# Fitting an antibody to a bacterial ribbon-helix-helix protein

A tryptophan projecting from a helix was the landmark of this site on a bacterial ribbon-helix-helix domain-containing protein. Both chains of the starting antibody Fv met it, while other loops reached the target's glutamates and arginines. All structures and binding effects described here were predicted by computation, and none was measured at the bench.

Target: MRKRSLTIAGHRTSIALEPPFWEALQSIADARKVSLPNLIAEIDETREDPNLSSAIRVFVLAWFRSAARA

Starting antibody: VH: QVQLVQSGAEVKKPGASVKVSCKAFGYTFTKYAIHWVRQAPGQGLEWVGWIFPKSGLAKYAQKFQGRVTMTRDTSISTAYMELSRLRSDDTAVYYCARSDSRSPVIYFDVWGQGTMVTVSS VL: DIQMTQSPSSVSASVGDRVTIACRASQDIISFLNWYQQRPGKAPQLLIYAADDLQSGVPSRFSGSGSGTDFTLTINSLQPEDFATYYCQQGLSEPLTFGGGTKLEIK

Modelled complex:
């Protein structure tokens, strides 16, 4: 588990994710041509899950499931 | 039942500004992003930008950066797009459209009816 | 920016024909390609998202295929109501971009 502090939509937020999820999230940010903080802000905006780290993991899963269908 | 209803047609002179509204019905306004897409007469579709209604965070295509502002009023489930320093080549139908922000693919499942903005001297 | 190129720009076909429309992305967009139908004077309507997923309420004669950079919309057994312009759109990255459109005319 790796904890990182990021500024998300103008707020300092501490996020804990396993290293493979940090790597995956960066790969998605690169593909979307957005910064990592901005990608997390997009996920945070519409999450139904009160746990941001959980919402991020679900998004990463959804991304790679969509990509694998290709 | 789910629909986006836009404000009426506008006629403007070069150099003016226009503000188009987009009111959402039949769904939770803060759960979907609102995009703006325009179509000049006889032309294709051009993405202008988007807004997240919950936070009000907006992002614009570089072509419009500095001339466009996207806002919303969550109390009335309404998004707005304002375009300033209008030119004749801004003449177009302006659509609002929503996307499901939980989807990794960005697609527009519901569109407003469009607002014609005509810029002429 | 990801450029989206559609071909042909227009096509004439008869009711009952099978029509295909191609869309090419300037770089790999995985399967993040969507198709819209626009009838004259109307807003676009979503037909297909994520290359091959049919939107609810869209007739099964519409189908999509492709991945990477090359994508196809197919209309089997063309109907009179299918007279419209069709647009592809990449849904991967900003700025979101559309193809130039394909006008389908029923002869």
């Amino acid at each position: 588990m790796r904890k990182r502090s990021l500024t998300i939509a103008g707020h300092r937020t501490s996020i804990a994710l396993e290293p493979p999820f940090w790597e995956a999230l960066q790969s998605i940010a690169d593909a979307r041509k957005v910064s990592l903080p901005n990608l997390i802000a997009e996920i945070d905006e519409t999450r139904e899950d009160p746990n941001l780290s959980s919402a991020i993991r679900v998004f990463v899963l959804a991304w790679f499931r969509s990509a694998a269908r290709a | 039942q789910v629909q986006l209803v836009q404000s009426g047609a506008e006629v403007k002179k070069p150099g003016a500004s226009v503000k188009v509204s987009c009111k959402a019905f039949g769904y939770t306004f803060t759960k979907y992003a609102i995009h703006w897409v325009r179509q000049a007469p006889g032309q294709g579709l051009e993405w202008v930008g988007w807004i997240f209604p919950k936070s009000g965070l907006a992002k614009y295509a570089q072509k419009f950066q500095g001339r466009v502002t996207m806002t919303r009023d969550t109390s009335i489930s309404t998004a707005y797009m304002e375009l300033s320093r209008l030119r004749s080549d801004d003449t177009a139908v302006y659509y609002c459209a929503r996307s499901d922000s939980r989807s990794p693919v960005i697609y527009f499942d519901v569109w407003g009816q469009g607002t014609m903005v005509t810029v002429s001297s | 920016d990801i450029q989206m190129t559609q071909s042909p720009s227009s096509v004439s076909a008869s009711v009952g024909d099978r029509v295909t429309i191609a869309c090419r992305a300037s770089q790999d967009i995985i399967s993040f390609l969507n198709w819209y139908q626009q009838r004259p004077g109307k807003a676009p309507q979503l037909l297909i998202y994520a290359a091959d997923d049919l939107q609810s309420g869209v007739p099964s004669r519409f189908s999509g295929s492709g991945s990477g950079t090359d994508f196809t919309l197919t209309i089997n057994s063309l109907q009179p109501e299918d007279f419209a312009t069709y647009y592809c759109q990449q849904g991967l990255s900003e700025p979101l971009t559309f193809g130039g459109g394909t006008k389908l005319e029923i002869k």

Numbering runs sequentially along each chain. Antibody residues carry VH or VL, and unprefixed ones, such as that tryptophan, W63, are the target's. Each design was built on the running best, initially the starting antibody, and compared with it.

## 1. VH S101F

VH S101, in CDR-H3, rested against T46. Computed binding was about the same with phenylalanine, so serine stayed. The ring reached E42 as well, but VH K31 lost its salt bridge to E48, perhaps cancelling any gain.

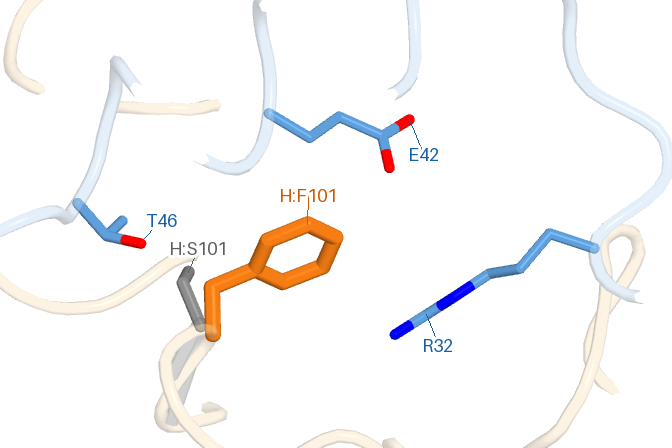
VH S101F is shown with the old side chain gray, the new one orange, and target R32, E42 and T46 blue. Only one of the repeated predictions is pictured each time, with dashes for its possible hydrogen bonds; the text counts only contacts that most of the models share.

## 2. VH T30S

VH T30, in CDR-H1, had no lasting target contact. The design ranked level and was set aside. Serine only grazed T46, suggesting that the missing methyl group mattered little.

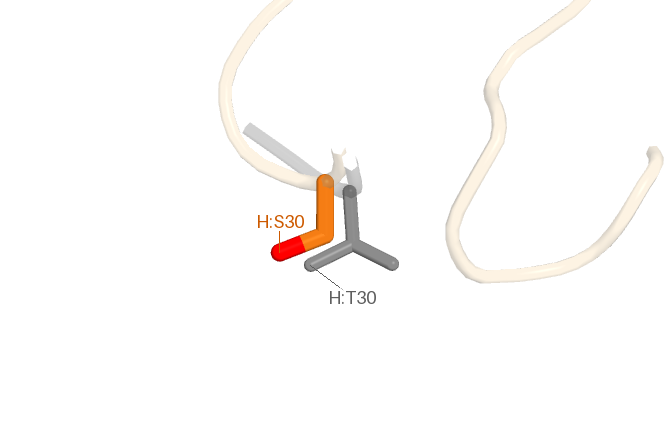
VH T30S has no target residue near enough to be drawn.

## 3. VH P53N

The CDR-H2 proline also lacked a steady partner. Asparagine made a comparable predicted binder and was not kept. It found no partner either, although VH P104 gained contact with F59.

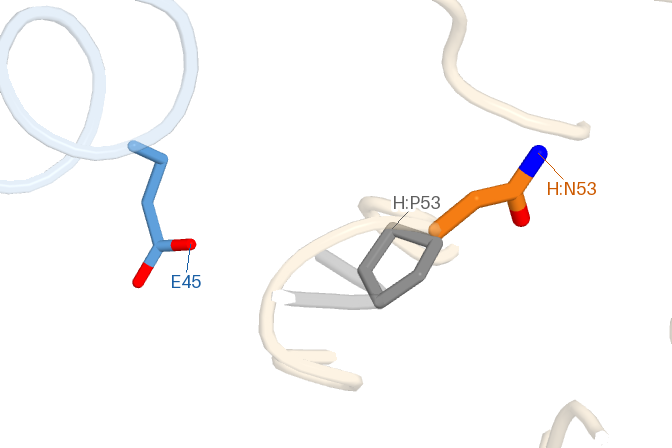
VH P53N appears with target E45.

## 4. VL Q27N

VL Q27, in CDR-L1, brushed K33. Shortening it hardly moved the ranking, and the running best stood. That contact vanished, as did the salt bridge from VH K59 to E42, hinting that neither was essential.

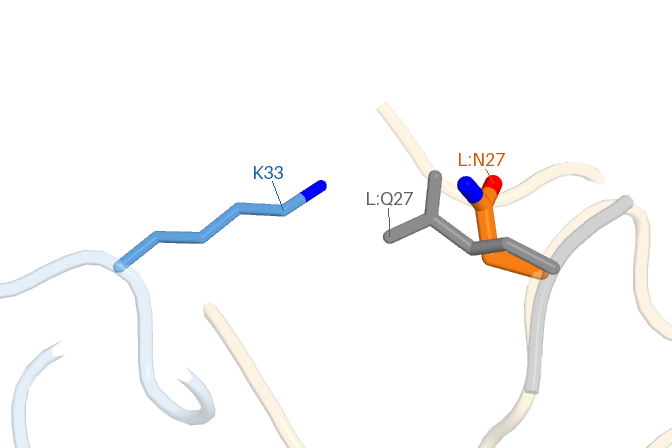
VL Q27N appears with target K33.

## 5. VH K59H

This CDR-H2 swap replaced the lysine paired with E42. Computed binding held steady, and the swap was dropped. Histidine made no stable contact. VL E94 lost its like-charge encounter with E42 and gained a backbone hydrogen bond to R32 and contact with V34, while VL L92 loosened from A31. Gains and losses may have balanced.

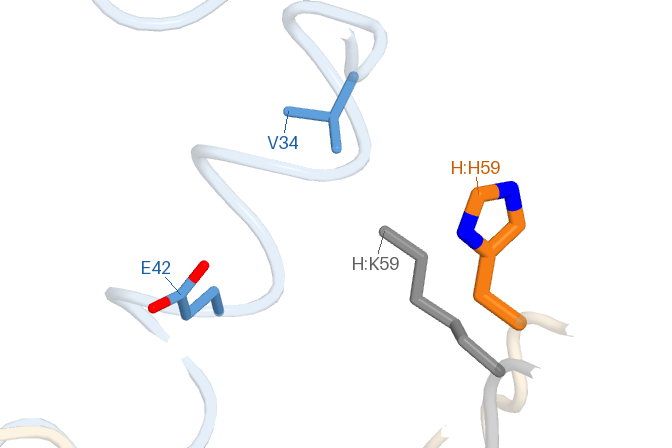
VH K59H is drawn with target V34 and E42.

## 6. VL L92D and VL S93W

In CDR-L3, VL L92 lay against A31 and W63 and made a backbone hydrogen bond to R32, which VL S93 also touched. The pair ranked far worse and was discarded. The antibody could not be placed reliably, leaving its contacts unknown. Burying a carboxylate beside W63 was plausibly costly, but the bulky new tryptophan could also have been responsible.

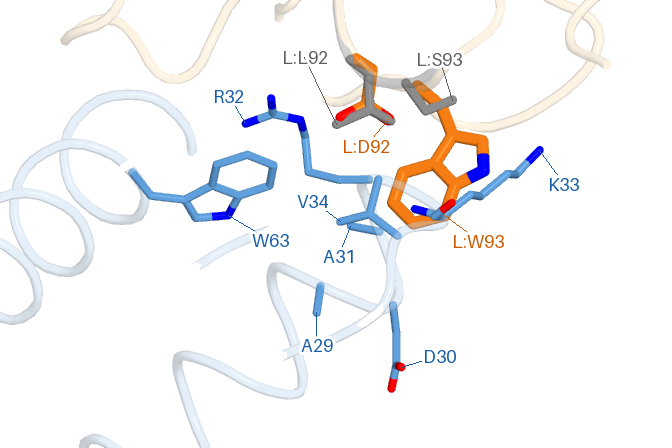
VL L92D and VL S93W are overlaid on the earlier design's pose, near target A31, R32, K33 and W63.

## 7. VH K59G

VH K59, still bridging to E42, now lost its whole side chain. This was a better predicted binder and became the running best. Glycine had no steady contact, VL E94 and VL L92 changed as in design 5, and VH F52 gained A41. Histidine had removed the same charge without benefit, so the extra room or flexibility of glycine may have let its neighbours settle.

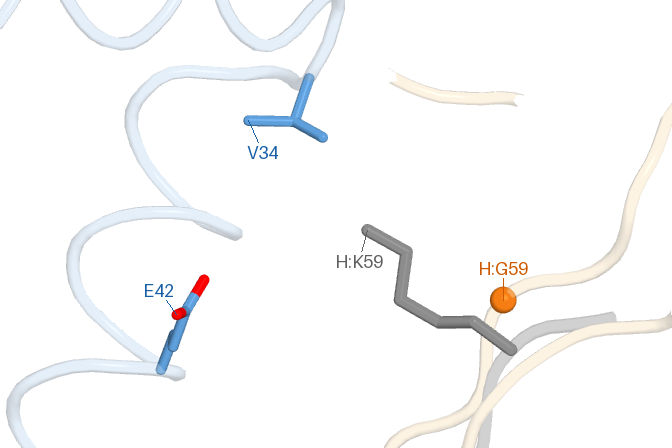
VH K59G is drawn with target V34 and E42.

## 8. VH S101G

By now VH S101 touched both E42 and T46. Glycine ranked about equally and was not adopted. It skimmed T46 and F59, while VH R102 picked up contact with T46. With phenylalanine also tolerated, size seemed unimportant here.

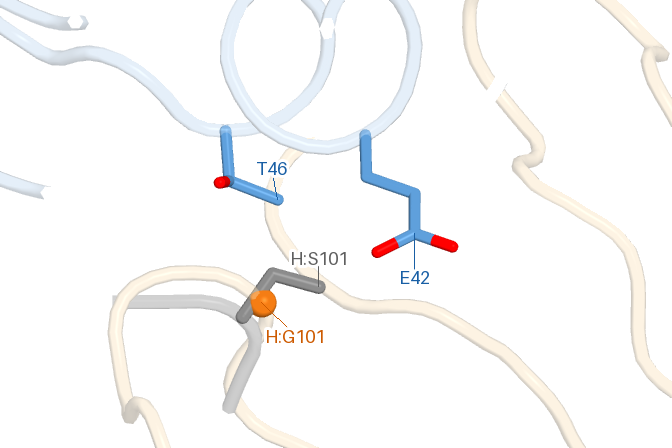
VH S101G is seen beside target E42 and T46.

## 9. VL I30M and VL L92E

VL I30, in CDR-L1, sat against W63 and A67, and VL L92 now only lightly met A31, R32 and W63. Computed binding went down sharply, and both swaps were rejected. No trustworthy arrangement of the complex emerged. As in design 6, an acid had replaced leucine near W63, a likely liability, though methionine's share could not be separated.

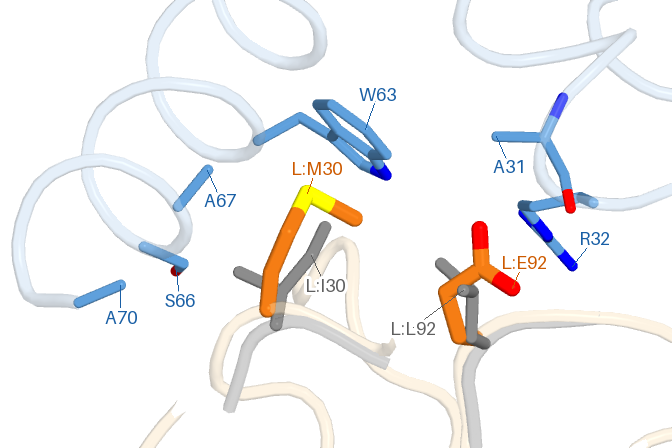
VL I30M and VL L92E appear among target A31, R32, W63 and A67.

## 10. VH P53T and VH P104D

VH P53 grazed E45, while VH P104, in CDR-H3, nestled against A62 and W63 and made a backbone hydrogen bond to R32. The design was a far poorer predicted binder and was abandoned. Its placement was too uncertain to read contacts. Trading a rigid, nonpolar ring for a charge beside W63 seemed the likelier cause, since VH position 53 had tolerated asparagine, but threonine was never tried alone.

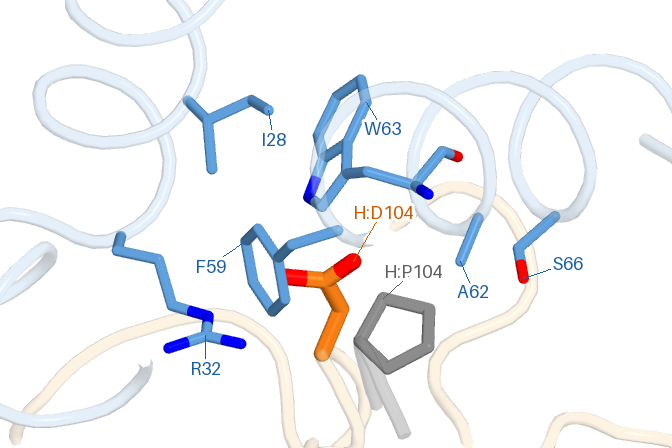
VH P104D is overlaid on the earlier design's pose, near target R32, F59, A62 and W63.

## 11. VL D53Q and VL S93E

VL D53, in CDR-L2, formed a salt bridge with R69, and VL S93 leaned on R32 and K33. Together the swaps ranked worse, so neither survived. Glutamine scarcely reached R69, whereas glutamate kept serine's contacts and added a salt bridge to K33. VL A50 also gained a backbone hydrogen bond to R69. The lost charge pair may have outweighed these gains, or glutamate may have fitted poorly.

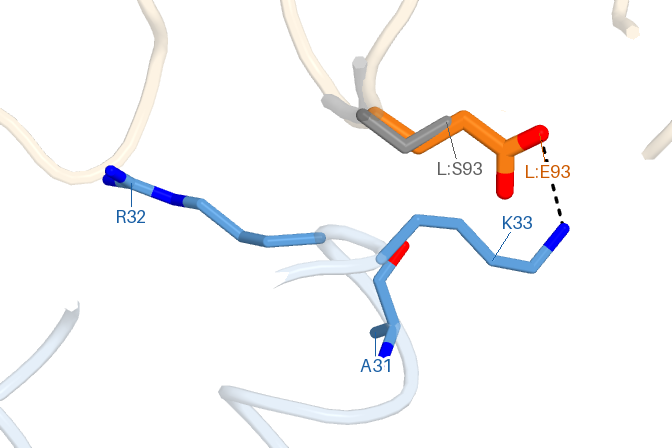
VL S93E is shown with target A31, R32 and K33.

## 12. VH A33V and VL S93A

VH A33, in CDR-H1, had no steady partner, while VL S93 still met R32 and K33. Computed binding went up, and both swaps entered the running best. Their own contacts were unchanged, but VH S101 gained hydrogen bonds to T46 and the E42 backbone, and VH P104 reached S66. The benefit was probably indirect and could not be assigned to either swap.

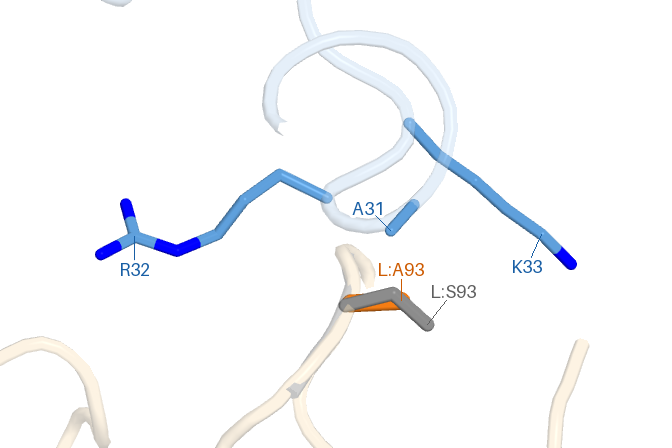
VL S93A is shown with target A31, R32 and K33.

## 13. VH Y32V and VH S55G

VH Y32, in CDR-H1, brushed T46, and VH S55, in CDR-H2, held E45 through backbone and side-chain hydrogen bonds. This design ranked far worse and went no further. Valine still brushed T46, but glycine kept only a faint touch on E45. The VH S101 bond to the E42 backbone and the VH P104 contact with S66 also disappeared. Losing serine's hold on the carboxylate probably hurt, though the tyrosine may have supported its own loop.

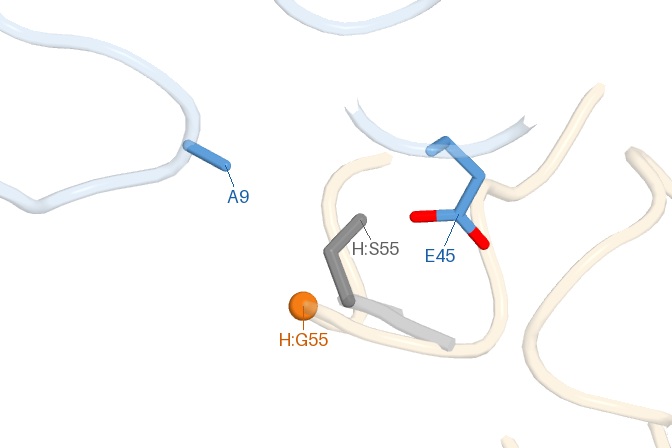
VH S55G appears with target A9 and E45.

## 14. VL E94W

VL E94, in CDR-L3, touched V34 and bonded backbone to backbone with R32. Tryptophan left computed binding essentially unchanged and was passed over. It preserved those contacts, pressed against R32 and E42, and hydrogen-bonded to E42. Elsewhere, hydrogen bonds to D44 and K33 appeared, while VH lost packing at A41, E42 and S66, apparently an even trade.

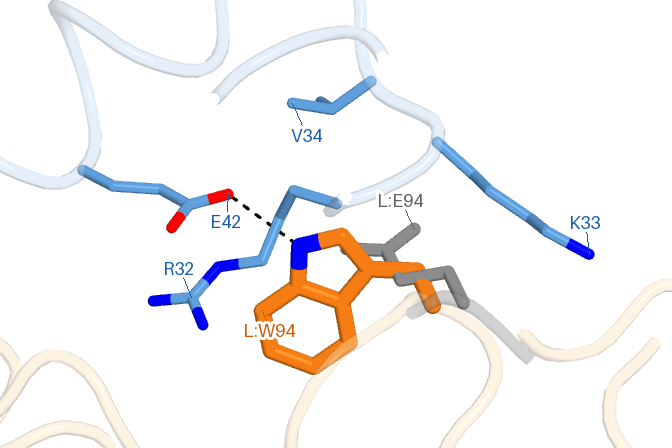
VL E94W is drawn among target R32, K33, V34 and E42.

## 15. VH F52L

VH F52, in CDR-H2, lay across A41, E42 and E45. Leucine gave a far better predicted binder and was kept. It touched the same residues, while VH V33 reached E42 and VH K31 met T46 and hydrogen-bonded to the R47 backbone. The contacts gained in design 12 were lost. The smaller, still hydrophobic side chain may have let CDR-H1 sit closer to the helix.

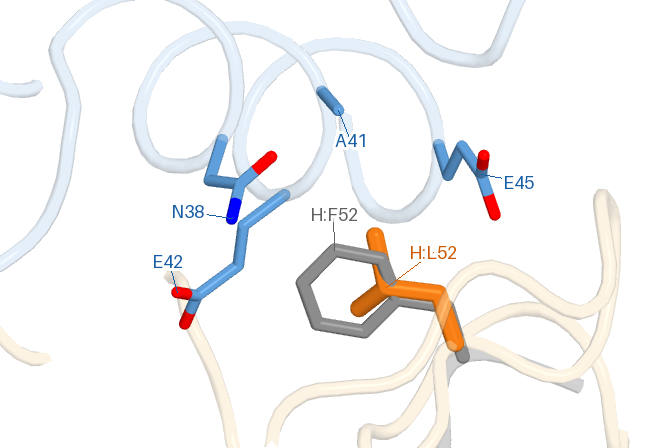
VH F52L is seen beside target N38, A41, E42 and E45.

## The final design and what this target wants

Design 15 was the overall best, carrying VH A33V, VH F52L, VH K59G and VL S93A. It ranked far better than the start, with a confidently modelled interface.

Final antibody: VH: QVQLVQSGAEVKKPGASVKVSCKAFGYTFTKYVIHWVRQAPGQGLEWVGWILPKSGLAGYAQKFQGRVTMTRDTSISTAYMELSRLRSDDTAVYYCARSDSRSPVIYFDVWGQGTMVTVSS VL: DIQMTQSPSSVSASVGDRVTIACRASQDIISFLNWYQQRPGKAPQLLIYAADDLQSGVPSRFSGSGSGTDFTLTINSLQPEDFATYYCQQGLAEPLTFGGGTKLEIK

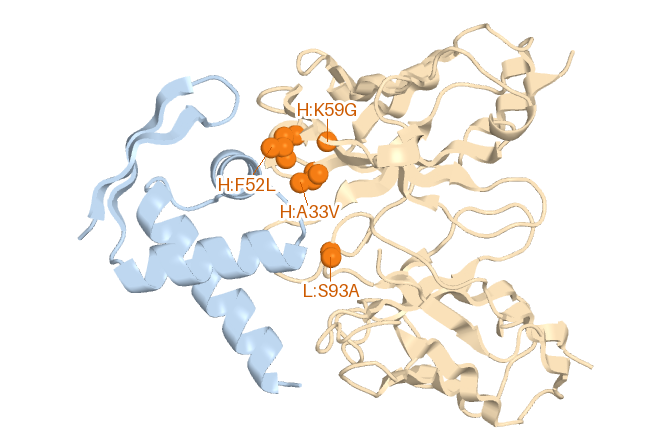
The final complex shows the target in pale blue, the antibody in pale orange, and side chains changed from the start as orange spheres.

The predictions favored nonpolar side chains around W63, supplied by VH P104, VL I30 and VL F32, with leucine retained at VL 92. Along the acidic helix they favored leucine over phenylalanine at VH 52, glycine at VH 59 and a hydrogen-bonding serine at VH 55. VH V33 and VL A93 were favored as a pair. The best model also matched VH R102 with E48, VL D52 and VL D53 with R69, and the VL E94 backbone with R32.

The changes to avoid appeared to be acids beside W63 and removal of the polar partners of E45 or R69, although each warning came from paired swaps. Larger aromatics at VH 101 or VL 94 added local contacts without improving predicted binding.